Shaping a minibinder against a shikimate kinase

A tryptophan projects from a helix of our target, a shikimate kinase from unclassified Bacteroidales, with histidines, phenylalanines and basic side chains running along beside it. Facing it is a three-helix minibinder of 71 residues. Nothing here has been assayed: the structures and all effects on binding are a model's predictions.

Target sequence: MPESFEHVPKTSACLWHKKHSVKFRKRFGKNKRKKEKTYICAHKRTRMKRIFLIGYMAAGKTTIGRILAKQTSLSFIDLDRYVEGRYHKTIGMIFEEKGEEGFRRLEQAMLHEVGMFENVLISTGGGTPCHFDNMDFMNEAGTTVYLKVSAEELANRLEMSKTLRPVLQGRSGAELKAFVIESLAAREAFYNRAAHVFDAEEITTAKDLIVERLLV

Starting binder: EKIDFDKIFDEFMDDYKKDFKDEDLFKDVYEFMQEALDELLEETGGNISKEELLFMLQMQGNFNLQVLMEQ

This is the structural model for those sequences.
């Protein structure tokens, strides 16, 4: 229902967080801490405000993103799931109802919303960088990281994936690989505008390099 | 589809507890987070997805740890 979306405040998460951050500081601030000074386990902290993970589908953005956010105490969000949650519909349903242009406008709006939060790690959709001025926005709002994977490895991962992806239209084998090669080639110019590019052919290696180079 | 907010909250807080060494402090923070959840659900009329809820809990939880670590 479009009306239900319009009645949910677009900045409600931001306002809720600001309100409770003020309350928390009043209740647990400096004077309160004198009583409880040995209470927090060690955590690595990053000074980076916002990290945007960019790459083709199956590049490992969500997997790597969740691990990195947990290790660095960043708040993780998957942009596709955020859009789906806000509209109470799957990406496929949104495409069917509003077409690609309609979806991309909603995606842009949600990207701008999540780009207002601090200390976040955002896994973007494979098409997110390719529309509007989204790459410029992300490069201005935070740090962009392209997880680069060969078309061959992406096709292998997609072949083995249990996630249903309508855009693949049931392709498999050589047909899937050819589709991935062409689709990735069309998008890679946008991905290469990221501030950082990491070889993500092996997810564990990519995760470790990102921690070493950006988050330490 | 029914969203079990209490289950989502409990699972989040079970993981969040691992960041605390002091059980009494965690109980106080737990109460704070429960109050914040109650207000969120009231403000949204329960019209919030699991992903949005988890994101908001993560944001507040991380901020809480930041405040507690300021010594």
């Amino acid at each position: 229902m479009p009306e239900s979306f319009e009645h949910v405040p677009k900045t409600s998460a931001c306002l809720w967080h600001k309100k409770h951050s003020v309350k928390f500081r009043k209740r647990f601030g400096k004077n309160k801490r004198k009583k409880e000074k040995t209470y927090i386990c060690a955590h690595k902290r990053t000074r980076m405000k916002r990290i945007f993970l960019i790459g083709y589908m199956a590049a490992g953005k969500t997997t790597i993103g969740r691990i990195l956010a947990k290790q660095t105490s960043l708040s993780f969000i998957d942009l596709d799931r955020y859009v789906e949650g806000r509209y109470h519909k799957t990406i496929g349903m949104i495409f069917e109802e509003k077409g690609e242009e309609g979806f991309r406008r909603l995606e842009q709006a949600m990207l701008h919303e999540v780009g207002m939060f601090e200390n976040v790690l955002i896994s973007t959709g494979g098409g997110t960088p390719c529309h509007f001025d989204n790459m410029d926005f992300m490069n201005e709002a935070g740090t962009t990281v392209y997880l680069k994977v060969s078309a061959e490895e992406l096709a292998n991962r997609l072949e083995m994936s249990k996630t249903l992806r309508p855009v693949l239209q049931g392709r498999s084998g050589a047909e899937l690989k050819a589709f991935v090669i062409e689709s990735l080639a069309a998008r890679e110019a946008f991905y290469n505008r990221a501030a950082h590019v990491f070889d993500a052919e092996e997810i564990t290696t990519a995760k470790d390099l990102i921690v070493e180079r950006l988050l330490v | 589809e029914k969203i079990d907010f209490d289950k989502i909250f409990d699972e989040f807080m079970d993981d969040y507890k691992k960041d605390f060494k002091d059980e009494d402090l965690f109980k106080d923070v737990y109460e704070f987070m429960q109050e914040a959840l109650d207000e969120l659900l009231e403000e949204t009329g329960g019209n919030i997805s699991k992903e949005e809820l988890l994101f908001m809990l993560q944001m507040q939880g991380n901020f809480n740890l930041q405040v507690l670590m300021e010594q």

The binder's second helix lies along the target helix bearing Trp16, His20, Phe24 and Phe28. Its third helix reaches from there to the target's strands, around Ser75 and Ile77. Each round alters the best design so far, which we call the reference, and every change is made in the binder.

1. Is E39Q/Q60L likely to strengthen binding? No, it is predicted to weaken it greatly. Binder Glu39 forms salt bridges with target Lys19 and Lys23, while binder Gln60 lies against target Trp16 and His20 and hydrogen-bonds to His17. The variant cannot be placed reliably on the target. Losing either the charge or the hydrogen-bonding amide could explain that, and we keep the starting design.

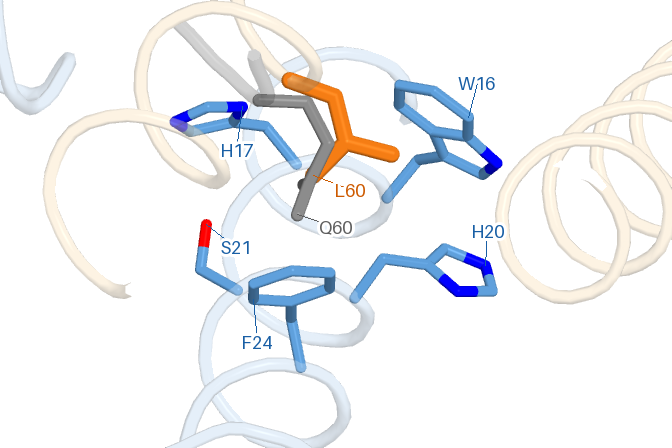
Q60L, with the old side chain in gray, the new one in orange, and target Trp16, His17 and His20 in blue. Throughout, dashed lines are the polar contacts of just the one model drawn; the text goes by what most predictions agree on, which may be fewer bonds.

2. Does D28E/L65E help or hurt? It hurts predicted binding, so the reference stays. Binder residue 28 rests on target Phe28 whichever acid it is. Binder Leu65, however, packs against target Ile40, whereas Glu65 only grazes that residue and its surroundings. A hydrogen bond from binder Asp19 to target His43 also disappears. Trading a hydrophobic contact for a charge seems the likelier cause.

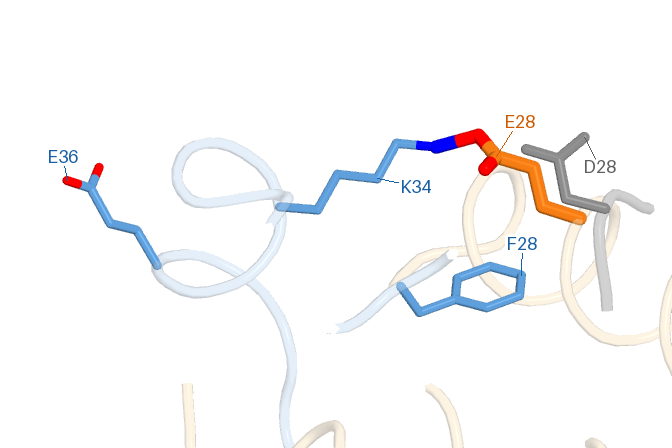
D28E beside target Phe28, Lys34 and Glu36.

3. Could you say whether F32Y/F55V is favourable for binding? It is predicted to be neutral, and we do not keep it. Binder Tyr32 retains phenylalanine's packing along the target helix and adds hydrogen bonds to target His20 and the backbone of Phe24. Binder Val55 still touches target Ile77 and Phe117 and picks up Tyr82, but loses Ser75 and Val120. Binder Glu31 also loses its salt bridge to target Arg27. Gains and losses may cancel.

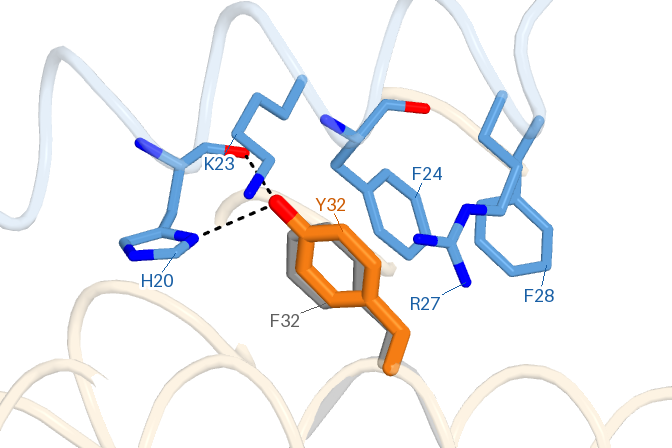
F32Y among target His20, Lys23, Phe24, Arg27 and Phe28.

4. Would you class A36T/L65E as affinity-enhancing, affinity-reducing or neutral? Strongly affinity-reducing in the prediction, with no dependable bound structure. Binder Ala36 sits against target Trp16 and His20, where a branched threonine may not fit. Binder Leu65, which covers target Ile40, is again replaced by an acid, so we cannot blame threonine alone.

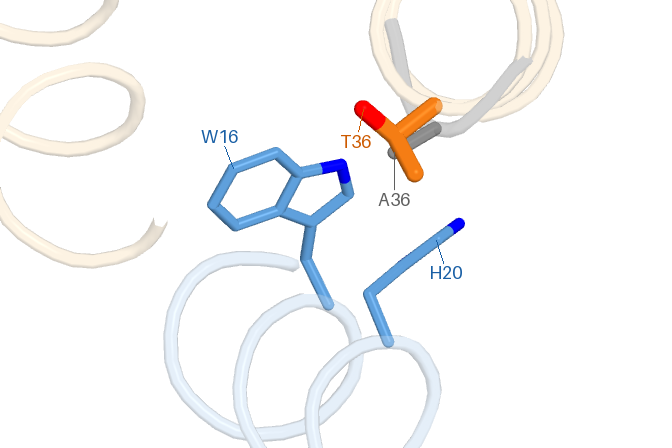
A36T next to target Trp16 and His20.

5. Does D19Q/E39K favour binding or disfavour it? The model disfavours it heavily and finds no convincing complex. Binder Asp19 hydrogen-bonds to target His43 and pairs backbone to backbone with Cys41, which glutamine could in principle also do. The charge reversal is more suspect, since it puts a lysine where binder Glu39 meets target Lys19 and Lys23.

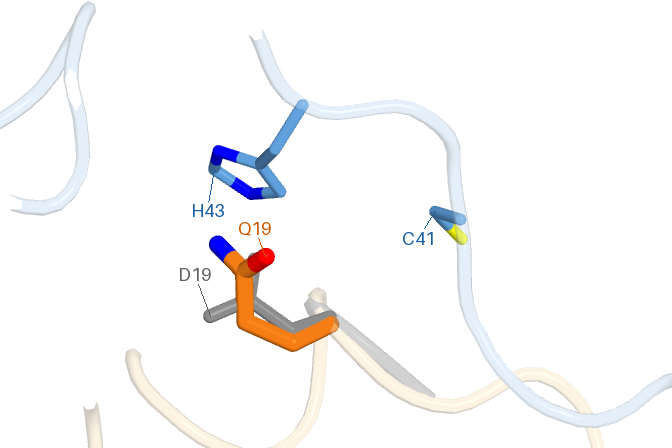
D19Q, laid onto the earlier design's pose, near target Cys41 and His43.

6. Is F20I/M56F likely to tighten binding? No, it is predicted to be about neutral, and the reference stands. Binder Ile20 takes over phenylalanine's contact with target Ile40, and binder Phe56 meets target Ala13 and Trp16 as methionine does. Both sites appear to accept another hydrophobic shape.

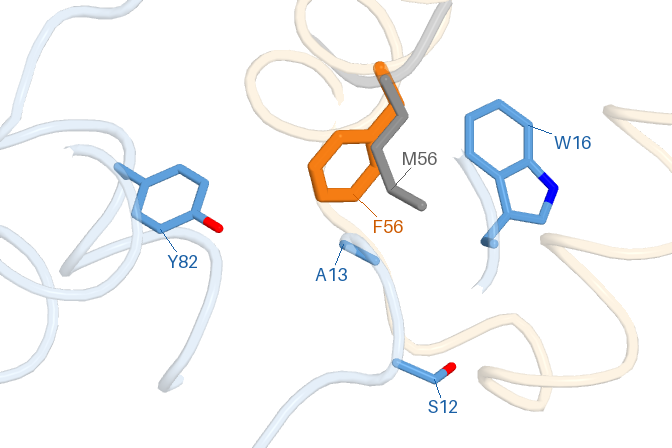
M56F with target Ala13, Trp16 and Tyr82.

7. Does N47V/N64Q help or hurt? Neither, by the prediction, so we leave it behind. Binder Asn47 hydrogen-bonds to target His88, which valine merely brushes, while binder residue 64 stays on target Phe24 with either amide. Elsewhere, binder Gln60 gains hydrogen bonds and binder Glu31 loses its salt bridge. The link to target His88 looks dispensable.

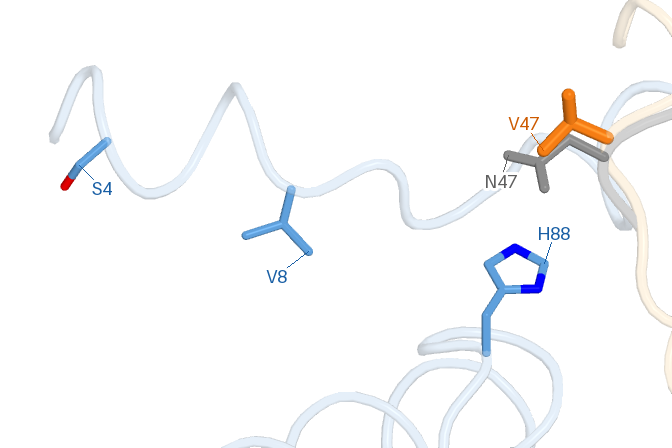
N47V near target Ser4, Val8 and His88.

8. May I ask whether F32R/E51K is a favourable pair of changes? No, it is computed to be very unfavourable, leaving the binder's position uncertain. Binder Phe32 nestles among target His20, Lys23, Phe24 and Phe28, and binder Glu51 lies against target Arg81. Both changes bring positive charge toward basic residues, and the first also removes an aromatic ring. Either could be costly.

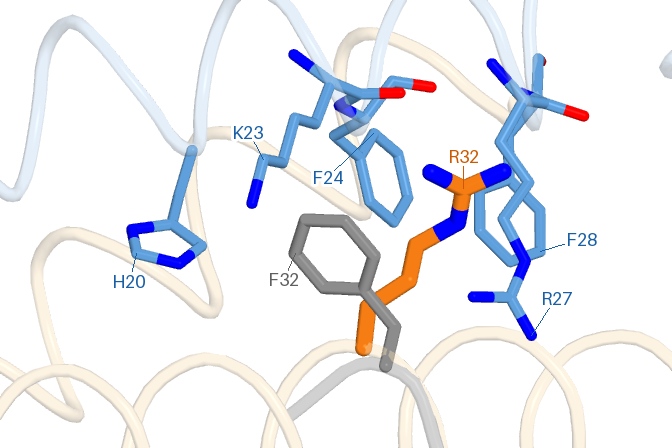
F32R, superimposed on the earlier design's pose, with target Lys23, Phe24, Arg27 and Phe28.

9. Where does E43D/M59S belong: affinity-enhancing, affinity-reducing or neutral? It is modelled as sharply affinity-reducing, with no trustworthy arrangement to inspect. Binder Glu43 pairs with target Lys19, which a shorter acid might struggle to reach. Binder Met59 spans target His17 and Phe117, and the small, polar serine would probably leave a gap there.

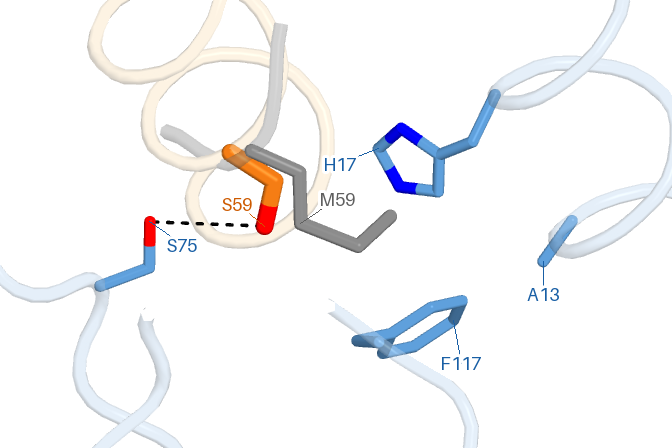
M59S amid target Ala13, His17, Ser75 and Phe117.

10. Does E39D/L40I favour or disfavour binding? It favours it, according to the model, and this variant becomes the reference. Binder Asp39 keeps the salt bridge to target Lys19, gives up the one to Lys23, and adds a hydrogen bond to His20. Binder Ile40 leans on target Trp16 as leucine does. The shorter acid may suit this spot better, though the two changes are not tested apart.

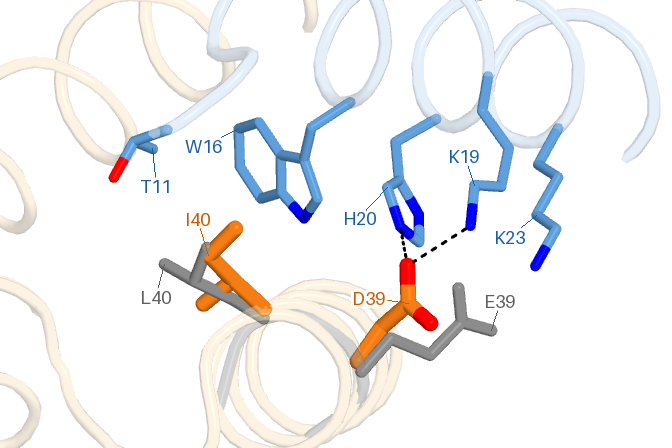
E39D/L40I facing target Trp16, Lys19, His20 and Lys23.

11. Should we expect F32V/M56F to strengthen binding? No, we should expect it to be much weaker, and no clear binding mode emerges. Valine is probably too small to cover the stretch from target His20 to Phe28 that binder Phe32 occupies. M56F, beside target Ala13 and Trp16, is tolerated in round 6, albeit in different company, so suspicion falls mainly on the lost ring.

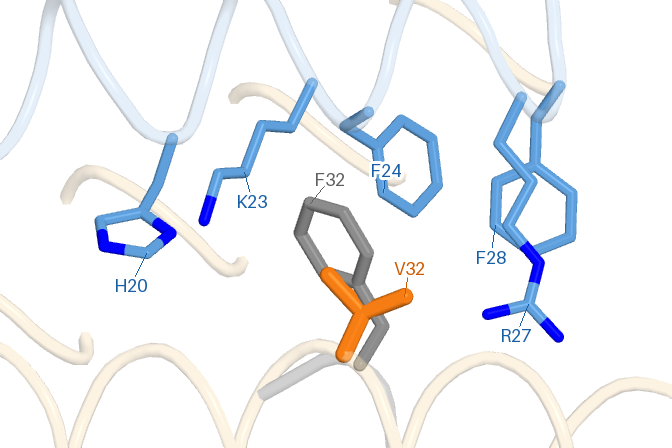
F32V alongside target His20, Phe24 and Phe28.

12. Does F32Q/E52Q help or hurt? It hurts badly in the model, which cannot settle on a complex. Glutamine lacks the broad face that binder Phe32 offers target Phe24 and Phe28, and it lacks the charge that pairs binder Glu52 with target Arg86. Removing the ring is a recurring suspect, although the salt bridge could matter too.

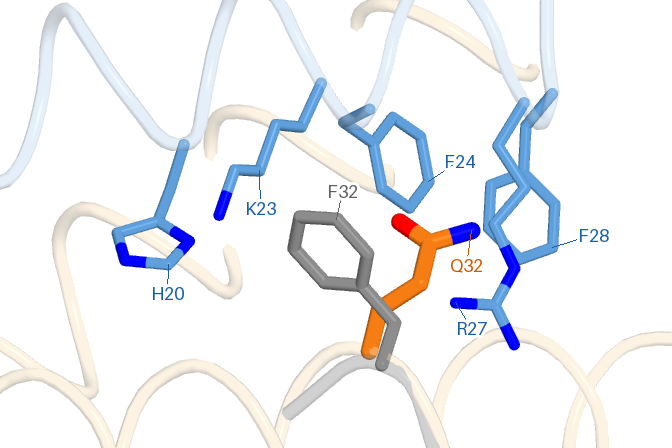
F32Q, laid over the earlier design's pose, with target His20, Phe24 and Phe28.

13. Could you tell me whether Q60H/Q66E is favourable for binding? No, it is predicted to be highly unfavourable. In the reference, binder Gln60 fits against target Trp16, His17 and His20, and binder Gln66 touches target Arg45. An acid near arginine seems reasonable, so a rigid histidine crowding the target's rings is the likelier trouble. Without a reliable structure, that remains a guess.

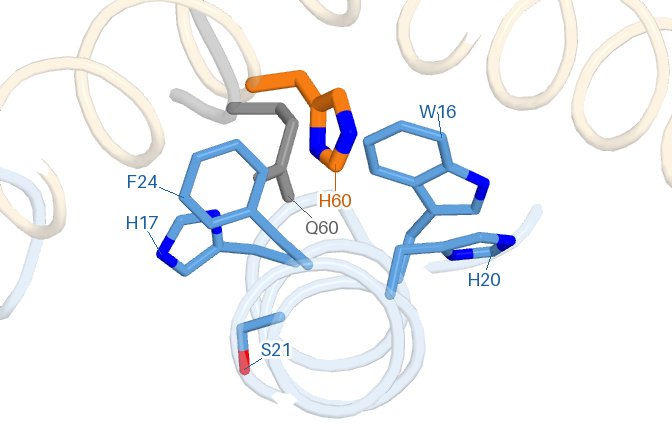
Q60H among target Trp16, His17, His20, Ser21 and Phe24.

14. How would you classify A36E/E51D: does it enhance affinity, reduce it or leave it alone? It reduces predicted affinity severely, and the binder finds no secure placement. Glutamate brings bulk and charge to where binder Ala36 meets target Trp16 and His20. Shortening binder Glu51 may also disturb its contact with target Arg81 and its hydrogen bond to the backbone of Asp78.

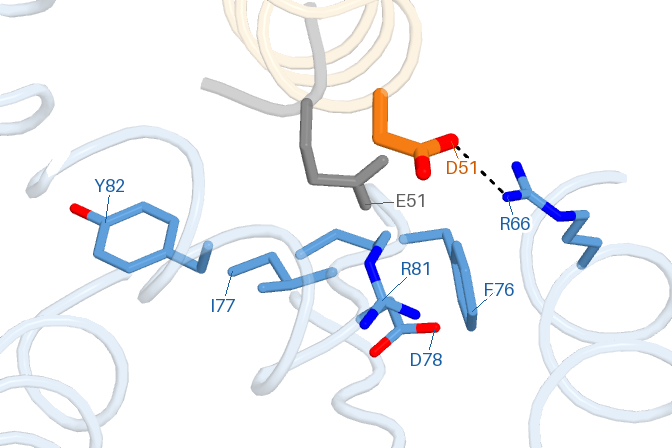
E51D near target Asp78, Arg81 and Tyr82.

15. Does F32Y/E52I favour binding or disfavour it? It is predicted to favour it, and both changes are carried forward. Binder Tyr32 preserves the ring's packing and hydrogen-bonds to the side chain and backbone of target His20. Binder Ile52 exchanges a salt bridge with target Arg86 for packing against Tyr82, Gly85 and Arg86, while binder Phe55 gains contact with target Phe76 and Tyr82. Since F32Y is neutral alongside F55V, the gain may come from isoleucine, from a tyrosine benefit previously masked, or from both.

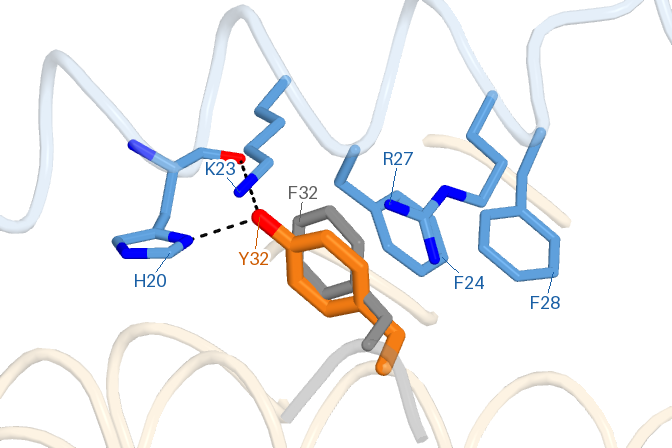
F32Y with target His20, Lys23, Phe24, Arg27 and Phe28.

The best design overall carries F32Y/E39D/L40I/E52I. It is predicted to bind far better than the start, and its interface is modelled with confidence.

Final binder: EKIDFDKIFDEFMDDYKKDFKDEDLFKDVYEYMQEALDDILEETGGNISKEILLFMLQMQGNFNLQVLMEQ

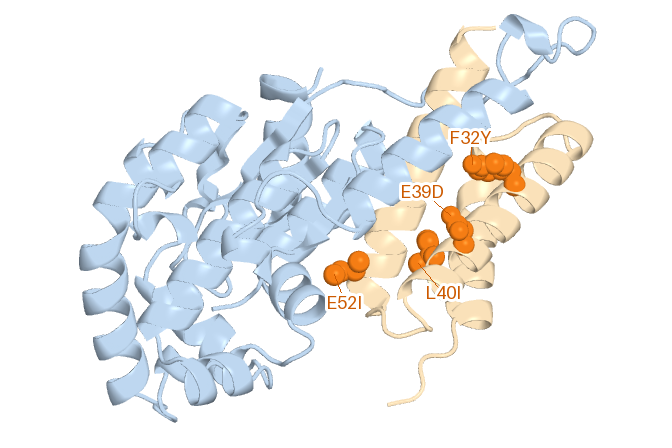
The whole final complex, with the target in pale blue, the binder in pale orange, and side chains that differ from the start as orange spheres.

So what does this target want? Because the changes come in pairs, our reading of each position is an inference. Along the target helix, the predictions favour an aromatic ring at binder position 32, a small alanine at 36, a hydrophobic residue at 40 and glutamine at 60. They favour acids at binder positions 39 and 43, facing target Lys19, with aspartate at 39 in the best design.

On the binder's third helix, they favour hydrophobic packing: Ile52 and Phe55 around target Tyr82, Met59 against target Phe117, and Leu65 on target Ile40. Binder positions 20, 47, 56 and 64 allow some variation. The predictions argue against adding positive charge opposite the target's lysines and arginines, removing the ring at 32, enlarging 36, shrinking 59 or placing an acid at 65.